The site on this pentatricopeptide repeat-containing protein posed a problem of fit: a nanobody had to cover a largely helical surface where isoleucine, leucine and methionine side chains lay among small and polar residues. Every structure here was modelled and every outcome computed, so each effect on binding is a prediction.

Target sequence: MDENEVEPNVNTFKILISIYCGMGHWNNTYKYFTEMIEEKCLRPSESVYDMVLKQLRKAGQLRKHEELVEKMVDRGFASRSV

Starting nanobody: EVQLVESGGGLVQPGGSLRLSCAASGRTSSISIMAWFRQAPGQEREFVAGIVLSLSLRLYADSVRGRFTNSRDNSKNTLYLQMNSLRAEDTAVYYCAAVSSYDYFGVARPEGYAYWGQGTLVTVSS

This is the structural model for those sequences.
Amino acid sequence: MDENEVEPNVNTFKILISIYCGMGHWNNTYKYFTEMIEEKCLRPSESVYDMVLKQLRKAGQLRKHEELVEKMVDRGFASRSV
Amino acid sequence: EVQLVESGGGLVQPGGSLRLSCAASGRTSSISIMAWFRQAPGQEREFVAGIVLSLSLRLYADSVRGRFTNSRDNSKNTLYLQMNSLRAEDTAVYYCAAVSSYDYFGVARPEGYAYWGQGTLVTVSS
């Protein structure tokens, strides 16, 4: 599973997502997050997922927020809170 | 233990160009991000451009994208900022900043940087 040899692509996406999310660049945040989960089939960490959702909601990016939740649920990476 | 020294500031007409340099010395091998910030009178320091060294990723504030280019030399101890198509609103003291930790979320926040130069003044006047 884990740890040792698989993570260079996961770490690259974590860095890119964190950078653009922190800069408020929502299109790139969405782009790299969706590339990570759909094209590369890599699971984001809970901390990255929570960070992105929090920042999208805070910035009023509700469509992107809902789409990312939907994609994570569809992939089995997250469940809906209800 | 990292010292940063900016140079290249000066007076230039609108539409002109300047090239800023930031020489880094000391324990530079651990630096992960280098960036340029600027501060106009009465304003907070604002992010201008940065480079994430491990990815060779160049970042720009929206206000300068397309006009400014950051780069490093072959030794990777000097960060440059090529500023083209300068405008009056680019007038500021420009600061070089660096950090060795991986706070990528805060790349555009001055609070994320541990090392700062003394600044170089750029004045764009008609």

Residues are numbered sequentially along each chain, with no antibody numbering scheme. In the starting model, the binder's CDR2 loop set Leu55 against target Ile15, and Leu59 against target Ile19, Tyr20 and Met23. From CDR3, Tyr104 covered target Ile15 and Ile19, while Phe105 reached target Cys21, Gly22, Met51 and Gln55. Binder Val107 and framework Phe47 both met target Met23. Each trial mutated the parent, meaning the best design up to that point.

The first trial put arginine in place of Ser56, lysine in place of Arg58 and alanine in place of Pro110, and the predicted effect on binding was about neutral. None of the original residues had a steady contact with the target. In CDR2, Arg56 now grazed target Asn4 and Lys58 lay against target Glu3, while Ala110 in CDR3 remained out of contact. Lysine beside glutamate is a reasonable pairing, but exposed charges are well solvated already and may gain little by meeting. The parent was kept.

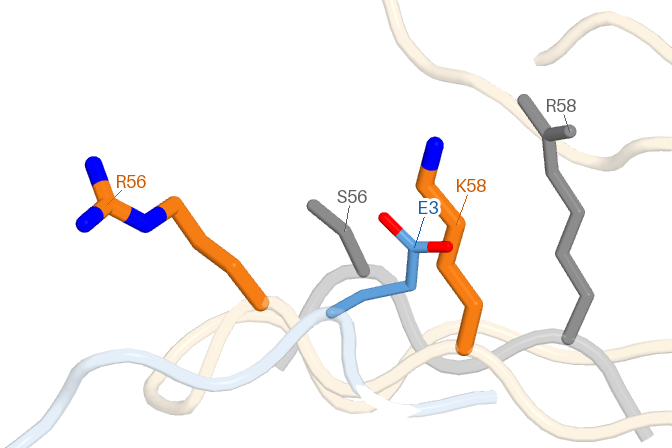
Lysine in place of Arg58 and arginine in place of Ser56 are shown with target Glu3, with old side chains in gray, new ones in orange and target residues in blue. In every panel, a dashed line is a polar contact in that particular model; the text follows the consensus of the predictions, so the two can differ.

Phenylalanine in place of Leu55, together with leucine in place of Phe105, was predicted to make the binder stick less tightly. The new ring at 55 added target Thr12 and Leu16 to the existing contact with Ile15. Leu105 kept target Cys21 and Gly22 but fell short of Met51 and Gln55. The lost reach may have outweighed the extra contact, although the two mutations could not be judged separately. Neither was retained.

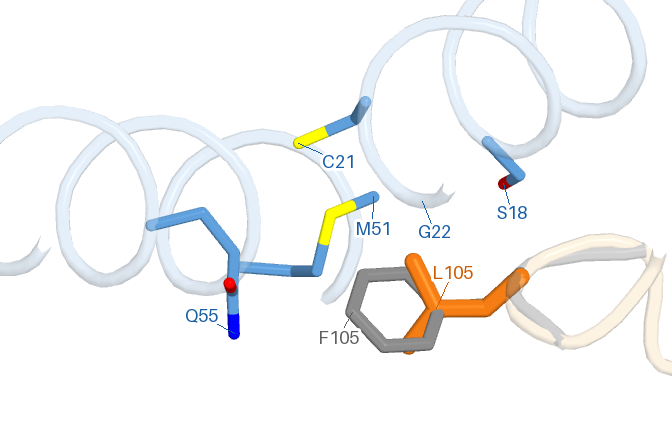
Leucine in place of Phe105 is shown with target Ser18, Cys21, Gly22, Met51 and Gln55.

Aspartate in place of Tyr104 and methionine in place of Phe105 were a large predicted loss for binding. The variant could not be placed reliably on the target, so its contacts were unknown. Both CDR3 rings had gone, and a carboxylate would be costly to bury against target Ile15 and Ile19, which offered it no polar partner. The parent stood.

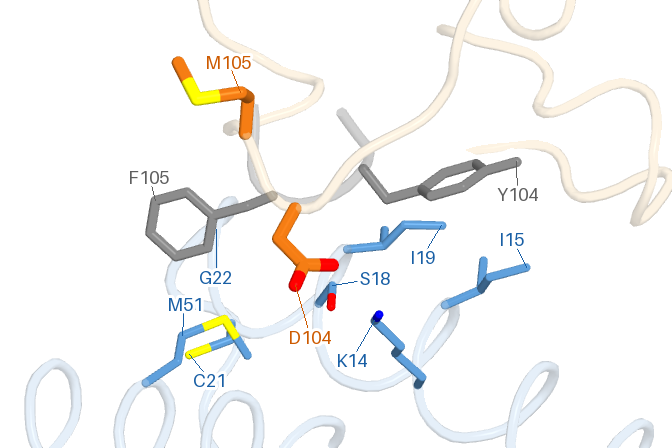
Aspartate in place of Tyr104 and methionine in place of Phe105 are overlaid on the parent's pose, near target Ile15, Ile19, Cys21, Gly22 and Met51.

The next trial combined phenylalanine in place of Leu55 with glycine in place of Ala108, and the computed effect was unfavorable for binding. Phe55 touched only target Ile15, as leucine had, and Gly108 brushed target Met23, as alanine had. The binder moved, however: its Leu57 settled against target Leu16, and its Val107 left target Met23 for Ile19. Either a bulkier CDR2 or a more flexible CDR3 could have caused this shift. Both mutations were dropped.

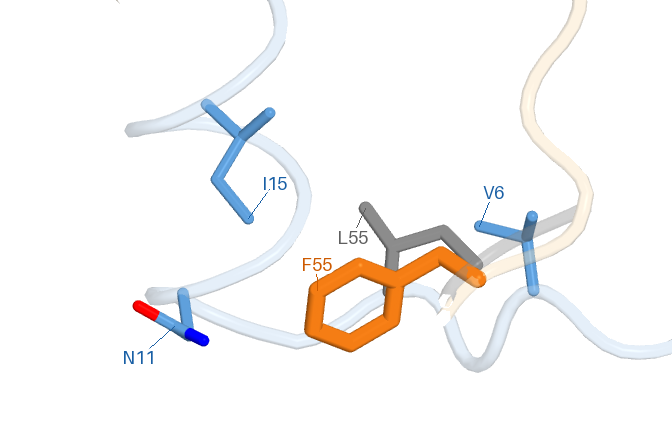
Phenylalanine in place of Leu55 is shown with target Val6, Asn11 and Ile15, with the parent overlaid on the new pose.

With tyrosine in place of Leu57, proline in place of Leu59 and aspartate in place of Phe105, the binder was expected to hold far less tightly. No dependable pose emerged. Leu57 had only skimmed target Leu16, Ile19 and Tyr20, but the other two residues had made broad contacts. Proline may have distorted the backbone at the end of CDR2, and aspartate offered a short, charged group where a nonpolar ring had been. The variant was set aside.

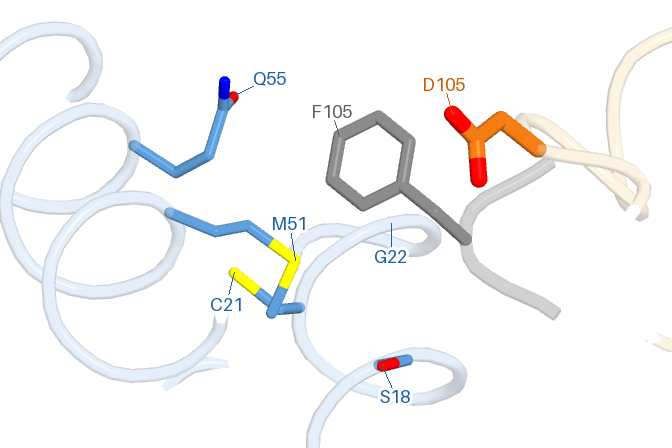
Aspartate in place of Phe105 is overlaid on the parent's pose, with target Ser18, Cys21, Gly22, Met51 and Gln55.

Tyrosine in place of Leu59, histidine in place of Tyr104 and tyrosine in place of Phe105 amounted to a predicted loss for binding. Each covered less of the target: Tyr59 kept only Ile19, His104 kept only Ile15, and Tyr105 lost Gln55. The pose shifted, taking binder Leu55 off target Ile15 and Val107 off target Met23. New contacts from binder Leu57, Asp62 and Val107, to target Ile15, His25 and Ile19 respectively, apparently did not compensate. Aromatic character alone seemed insufficient, and the parent remained.

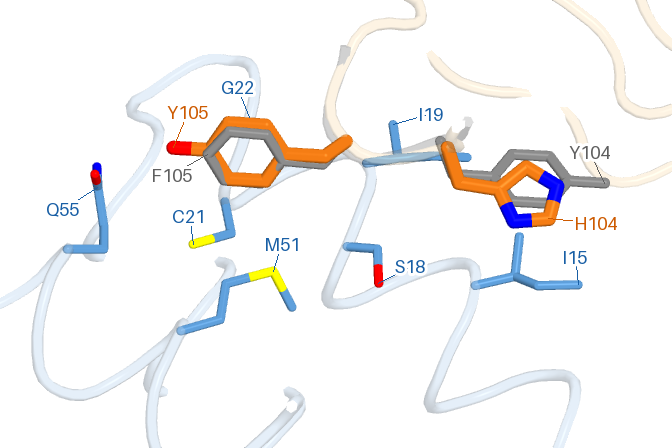
Histidine in place of Tyr104 and tyrosine in place of Phe105 are shown with target Ile15, Ile19, Cys21, Gly22, Met51 and Gln55.

Arginine in place of Ser56 was then paired with threonine in place of Ala108, and the modelled effect on binding was roughly neutral. Arg56 found no steady partner. Thr108 made fuller contact with target Met23 than alanine had, but binder Phe47 lost its own contact with that methionine. One contact may simply have replaced another, and the parent was unchanged.

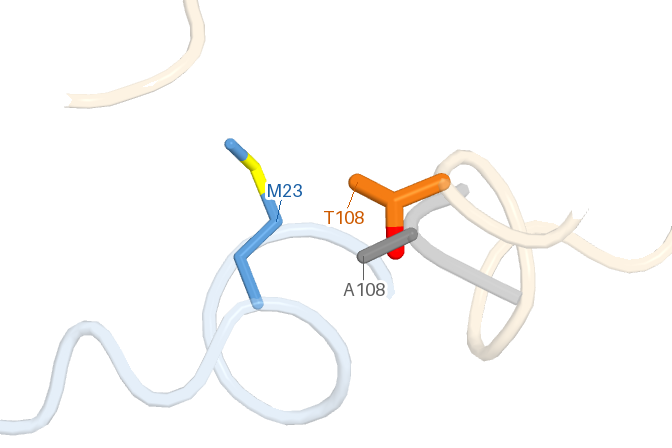
Threonine in place of Ala108 is shown with target Met23.

Tryptophan in place of Leu59 and isoleucine in place of Tyr104 were predicted to loosen the binder's hold. The model gave no trustworthy placement. Both replacements were hydrophobic, so shape was a plausible cause: an indole might crowd target Ile19, Tyr20 and Met23, while isoleucine could not reproduce a flat ring across target Ile15 and Ile19. Neither mutation went forward.

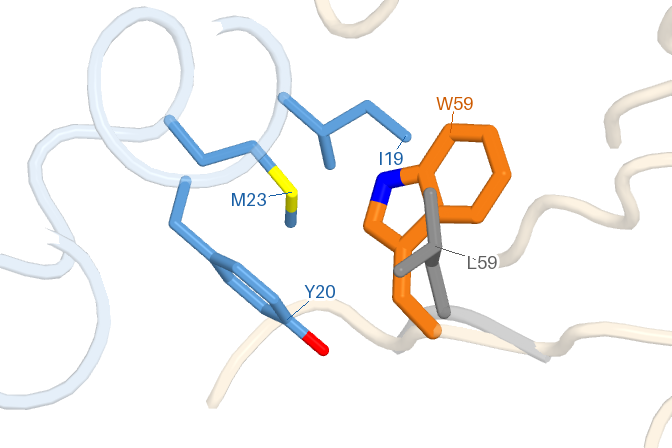
Tryptophan in place of Leu59 is overlaid on the parent's pose, with target Ile19, Tyr20 and Met23.

Tyrosine in place of Leu59, this time with isoleucine in place of Phe105, was a computed loss for binding. Tyr59 kept target Ile19 and Tyr20 but lost Met23, and Ile105 touched only target Ser18 and Gly22. In the shifted pose, binder Leu57 met target Ile15 and Leu16, and the backbone of binder Tyr60 formed a hydrogen bond to target Tyr20. Binder Leu55 and Val107 lost target Ile15 and Met23, respectively. Both variants carrying Tyr59 had thus moved in a similar way, suggesting that this ring fitted poorly. The parent was retained.

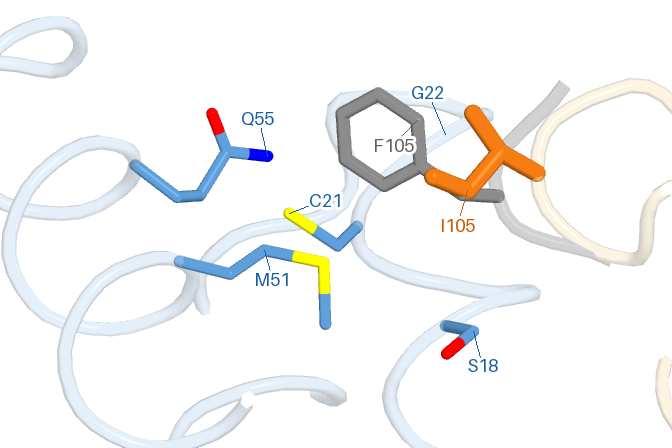
Isoleucine in place of Phe105 is shown with target Ser18, Cys21, Gly22, Met51 and Gln55.

The next trial put aspartate in place of Tyr102 and methionine in place of Ala108, both in CDR3, and the predicted effect was favorable for binding. Position 102 had no steady contact before or after. Met108 rested against target Met23, which alanine had only grazed, and binder Val52 gained target Ile19, while Phe47 lost Met23. A long, flexible, nonpolar side chain plausibly suited the target's methionine. However, threonine had made the same contact without a clear gain, and Asp102 may also have contributed. This variant became the parent.

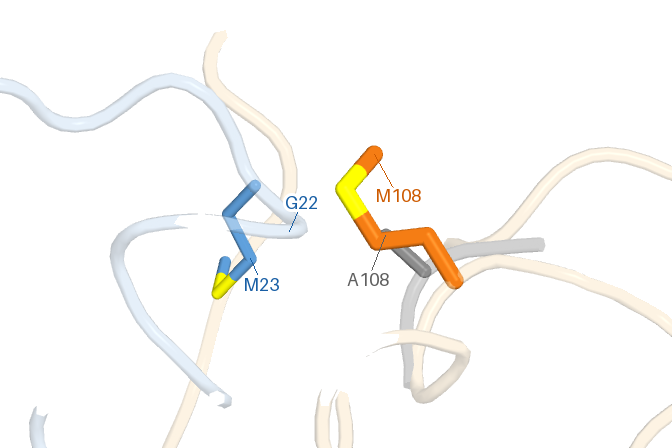
Methionine in place of Ala108 is shown with target Gly22 and Met23.

Tyrosine in place of Ser54, valine in place of Leu59 and arginine in place of Tyr104 were expected to make the binder stick far less tightly. Its position on the target became uncertain. Tyrosine added bulk where serine had just reached target Ile15, valine shortened the side chain that met target Ile19 and Met23, and arginine brought a charge to the two target isoleucines. Any of these could have been responsible, and all were discarded.

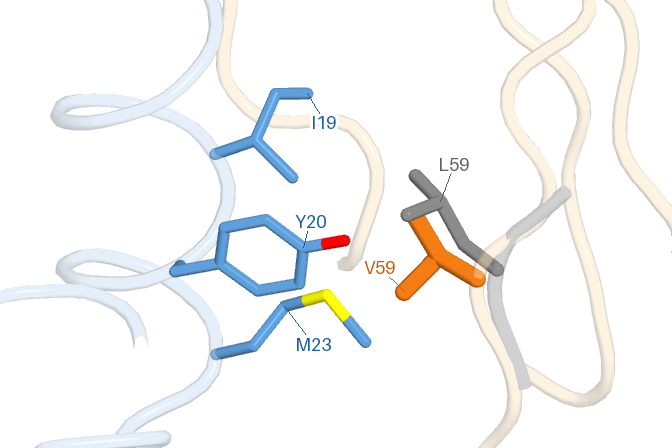
Valine in place of Leu59 is overlaid on the parent's pose, with target Ile19, Tyr20 and Met23.

Valine in place of both Leu55 and Tyr104 was a large predicted loss for binding, and no reliable pose was found. In the parent, Leu55 lay against target Ile15 and Leu16, and Tyr104 against Ile15 and Ile19. Shortening both probably left Ile15 poorly covered from two directions, even though valine was nonpolar. The parent stayed.

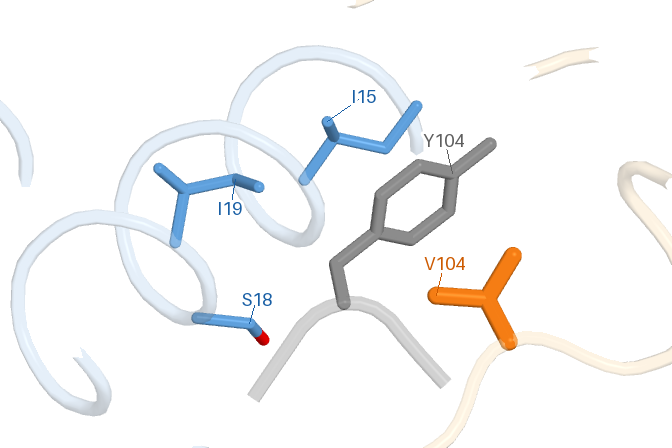
Valine in place of Tyr104 is overlaid on the parent's pose, with target Ile15, Ser18 and Ile19.

Leucine in place of Ile31, in CDR1, and glycine in place of Ser101, in CDR3, had a favorable computed effect on binding. Neither position touched the target steadily before or after, so the contacts did not explain the result. Glycine permits backbone angles that serine disfavors and might have eased the shape of CDR3. Both mutations were carried forward.

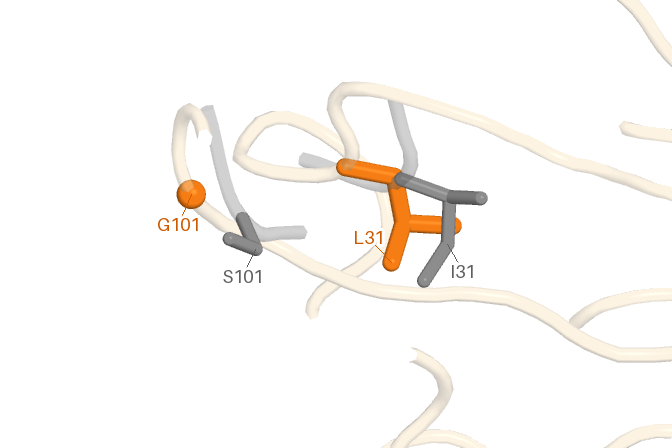
Leucine in place of Ile31 and glycine in place of Ser101 are shown, with no target residue near enough to draw.

With methionine in place of Ser56, phenylalanine in place of Tyr104 and tryptophan in place of Val107, the binder was predicted to stick far less tightly. It had no well-defined pose. Ser56 had only brushed target Asp2, whereas Val107 had sat against target Ile19 and Met23, where tryptophan may have been too large. Phe104 lacked only the hydroxyl of tyrosine, but this combination could not show whether that group mattered. The variant was rejected.

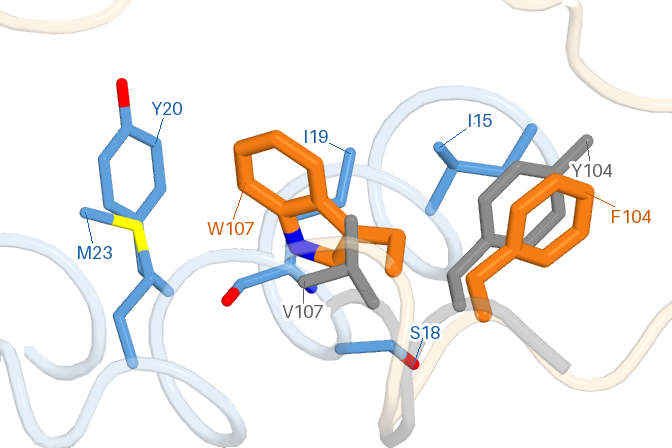
Phenylalanine in place of Tyr104 and tryptophan in place of Val107 are shown with target Ile15, Ser18, Ile19, Tyr20 and Met23.

Threonine in place of Val99, lysine in place of Arg109 and alanine in place of Gly112 were a predicted gain for binding. All lay in CDR3 and none made steady contact with the target in either design. An indirect effect on the loop was possible, since alanine restricts the backbone more than glycine, but the contacts gave no explanation. This variant became the parent.

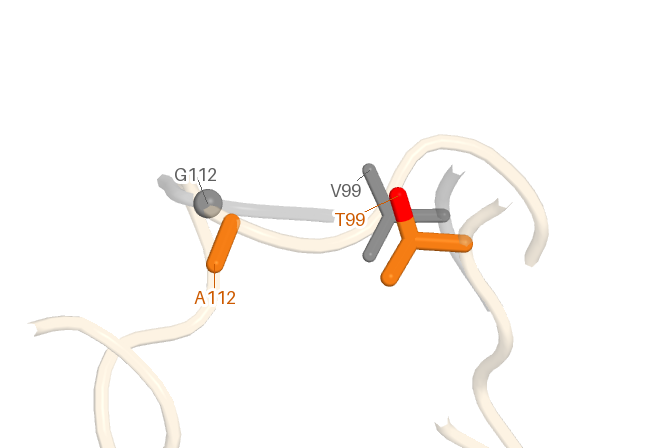
Threonine in place of Val99 and alanine in place of Gly112 are shown, with no target residue within drawing range.

Alanine in place of Ser54 and leucine in place of Tyr104 had a strongly unfavorable predicted effect on binding. Ala54 lost serine's light touch on target Ile15. Leu104 kept target Ile15 and Ile19 and added Ser18, but the parent's hydrogen bond from framework Asp62 to target His25 disappeared. Touching the same residues evidently did not guarantee an equivalent fit, and either mutation could have altered how the binder sat. The parent was kept.

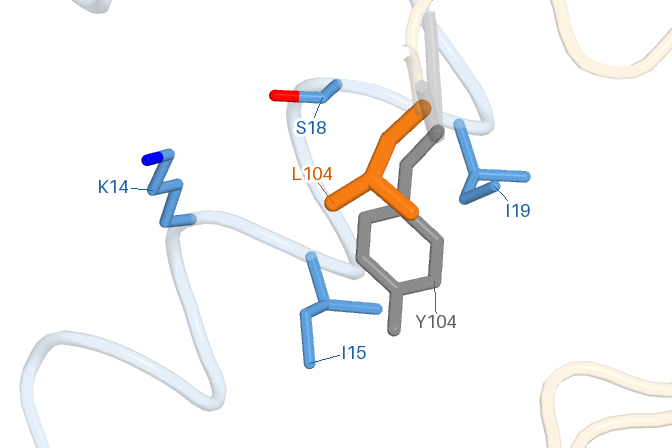
Leucine in place of Tyr104 is shown with target Lys14, Ile15, Ser18 and Ile19.

The best design overall was therefore the one carrying Leu31, Thr99, Gly101, Asp102, Met108, Lys109 and Ala112. It was predicted to bind far better than the starting nanobody, and its interface was modelled with confidence.

Final nanobody: EVQLVESGGGLVQPGGSLRLSCAASGRTSSLSIMAWFRQAPGQEREFVAGIVLSLSLRLYADSVRGRFTNSRDNSKNTLYLQMNSLRAEDTAVYYCAATSGDDYFGVMKPEAYAYWGQGTLVTVSS

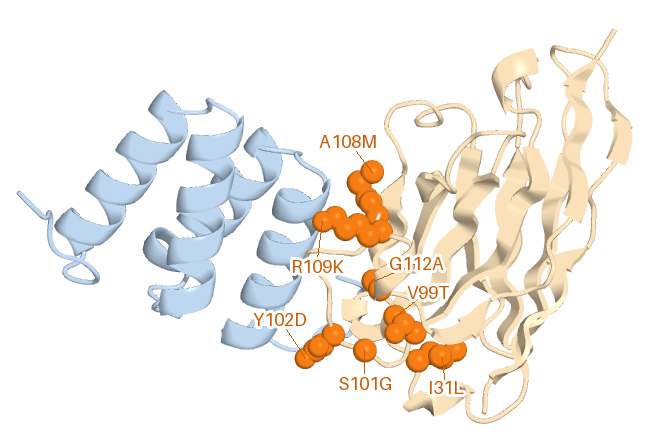
The final complex is shown with the target in pale blue, the binder in pale orange and the side chains that differ from the start as orange spheres.

For this target, the predictions favored closely fitted nonpolar coverage of Ile15, Leu16, Ile19 and Met23. On the binder, that meant leucine at 55 for target Ile15 and Leu16, valine at 52 for Ile19, and leucine at 59 and valine at 107 for Ile19 and Met23, with methionine at 108 also against Met23. Two binder rings completed the surface: Tyr104 across target Ile15 and Ile19, and Phe105 spanning target Cys21, Gly22, Met51 and Gln55. Binder Asp62 supplied a hydrogen bond to His25 in a target loop.

The predictions argued against placing charges at binder positions 104 and 105, exchanging those rings for aliphatic chains, or changing the size of the side chains at 55, 59 and 107. Every variant altered at any of these positions fared worse, including those with conservative replacements, though no mutation was tested alone. Added charge at 56 brought no evident benefit. The favored designs preserved the central contacts and varied the residues around them, chiefly in CDR3.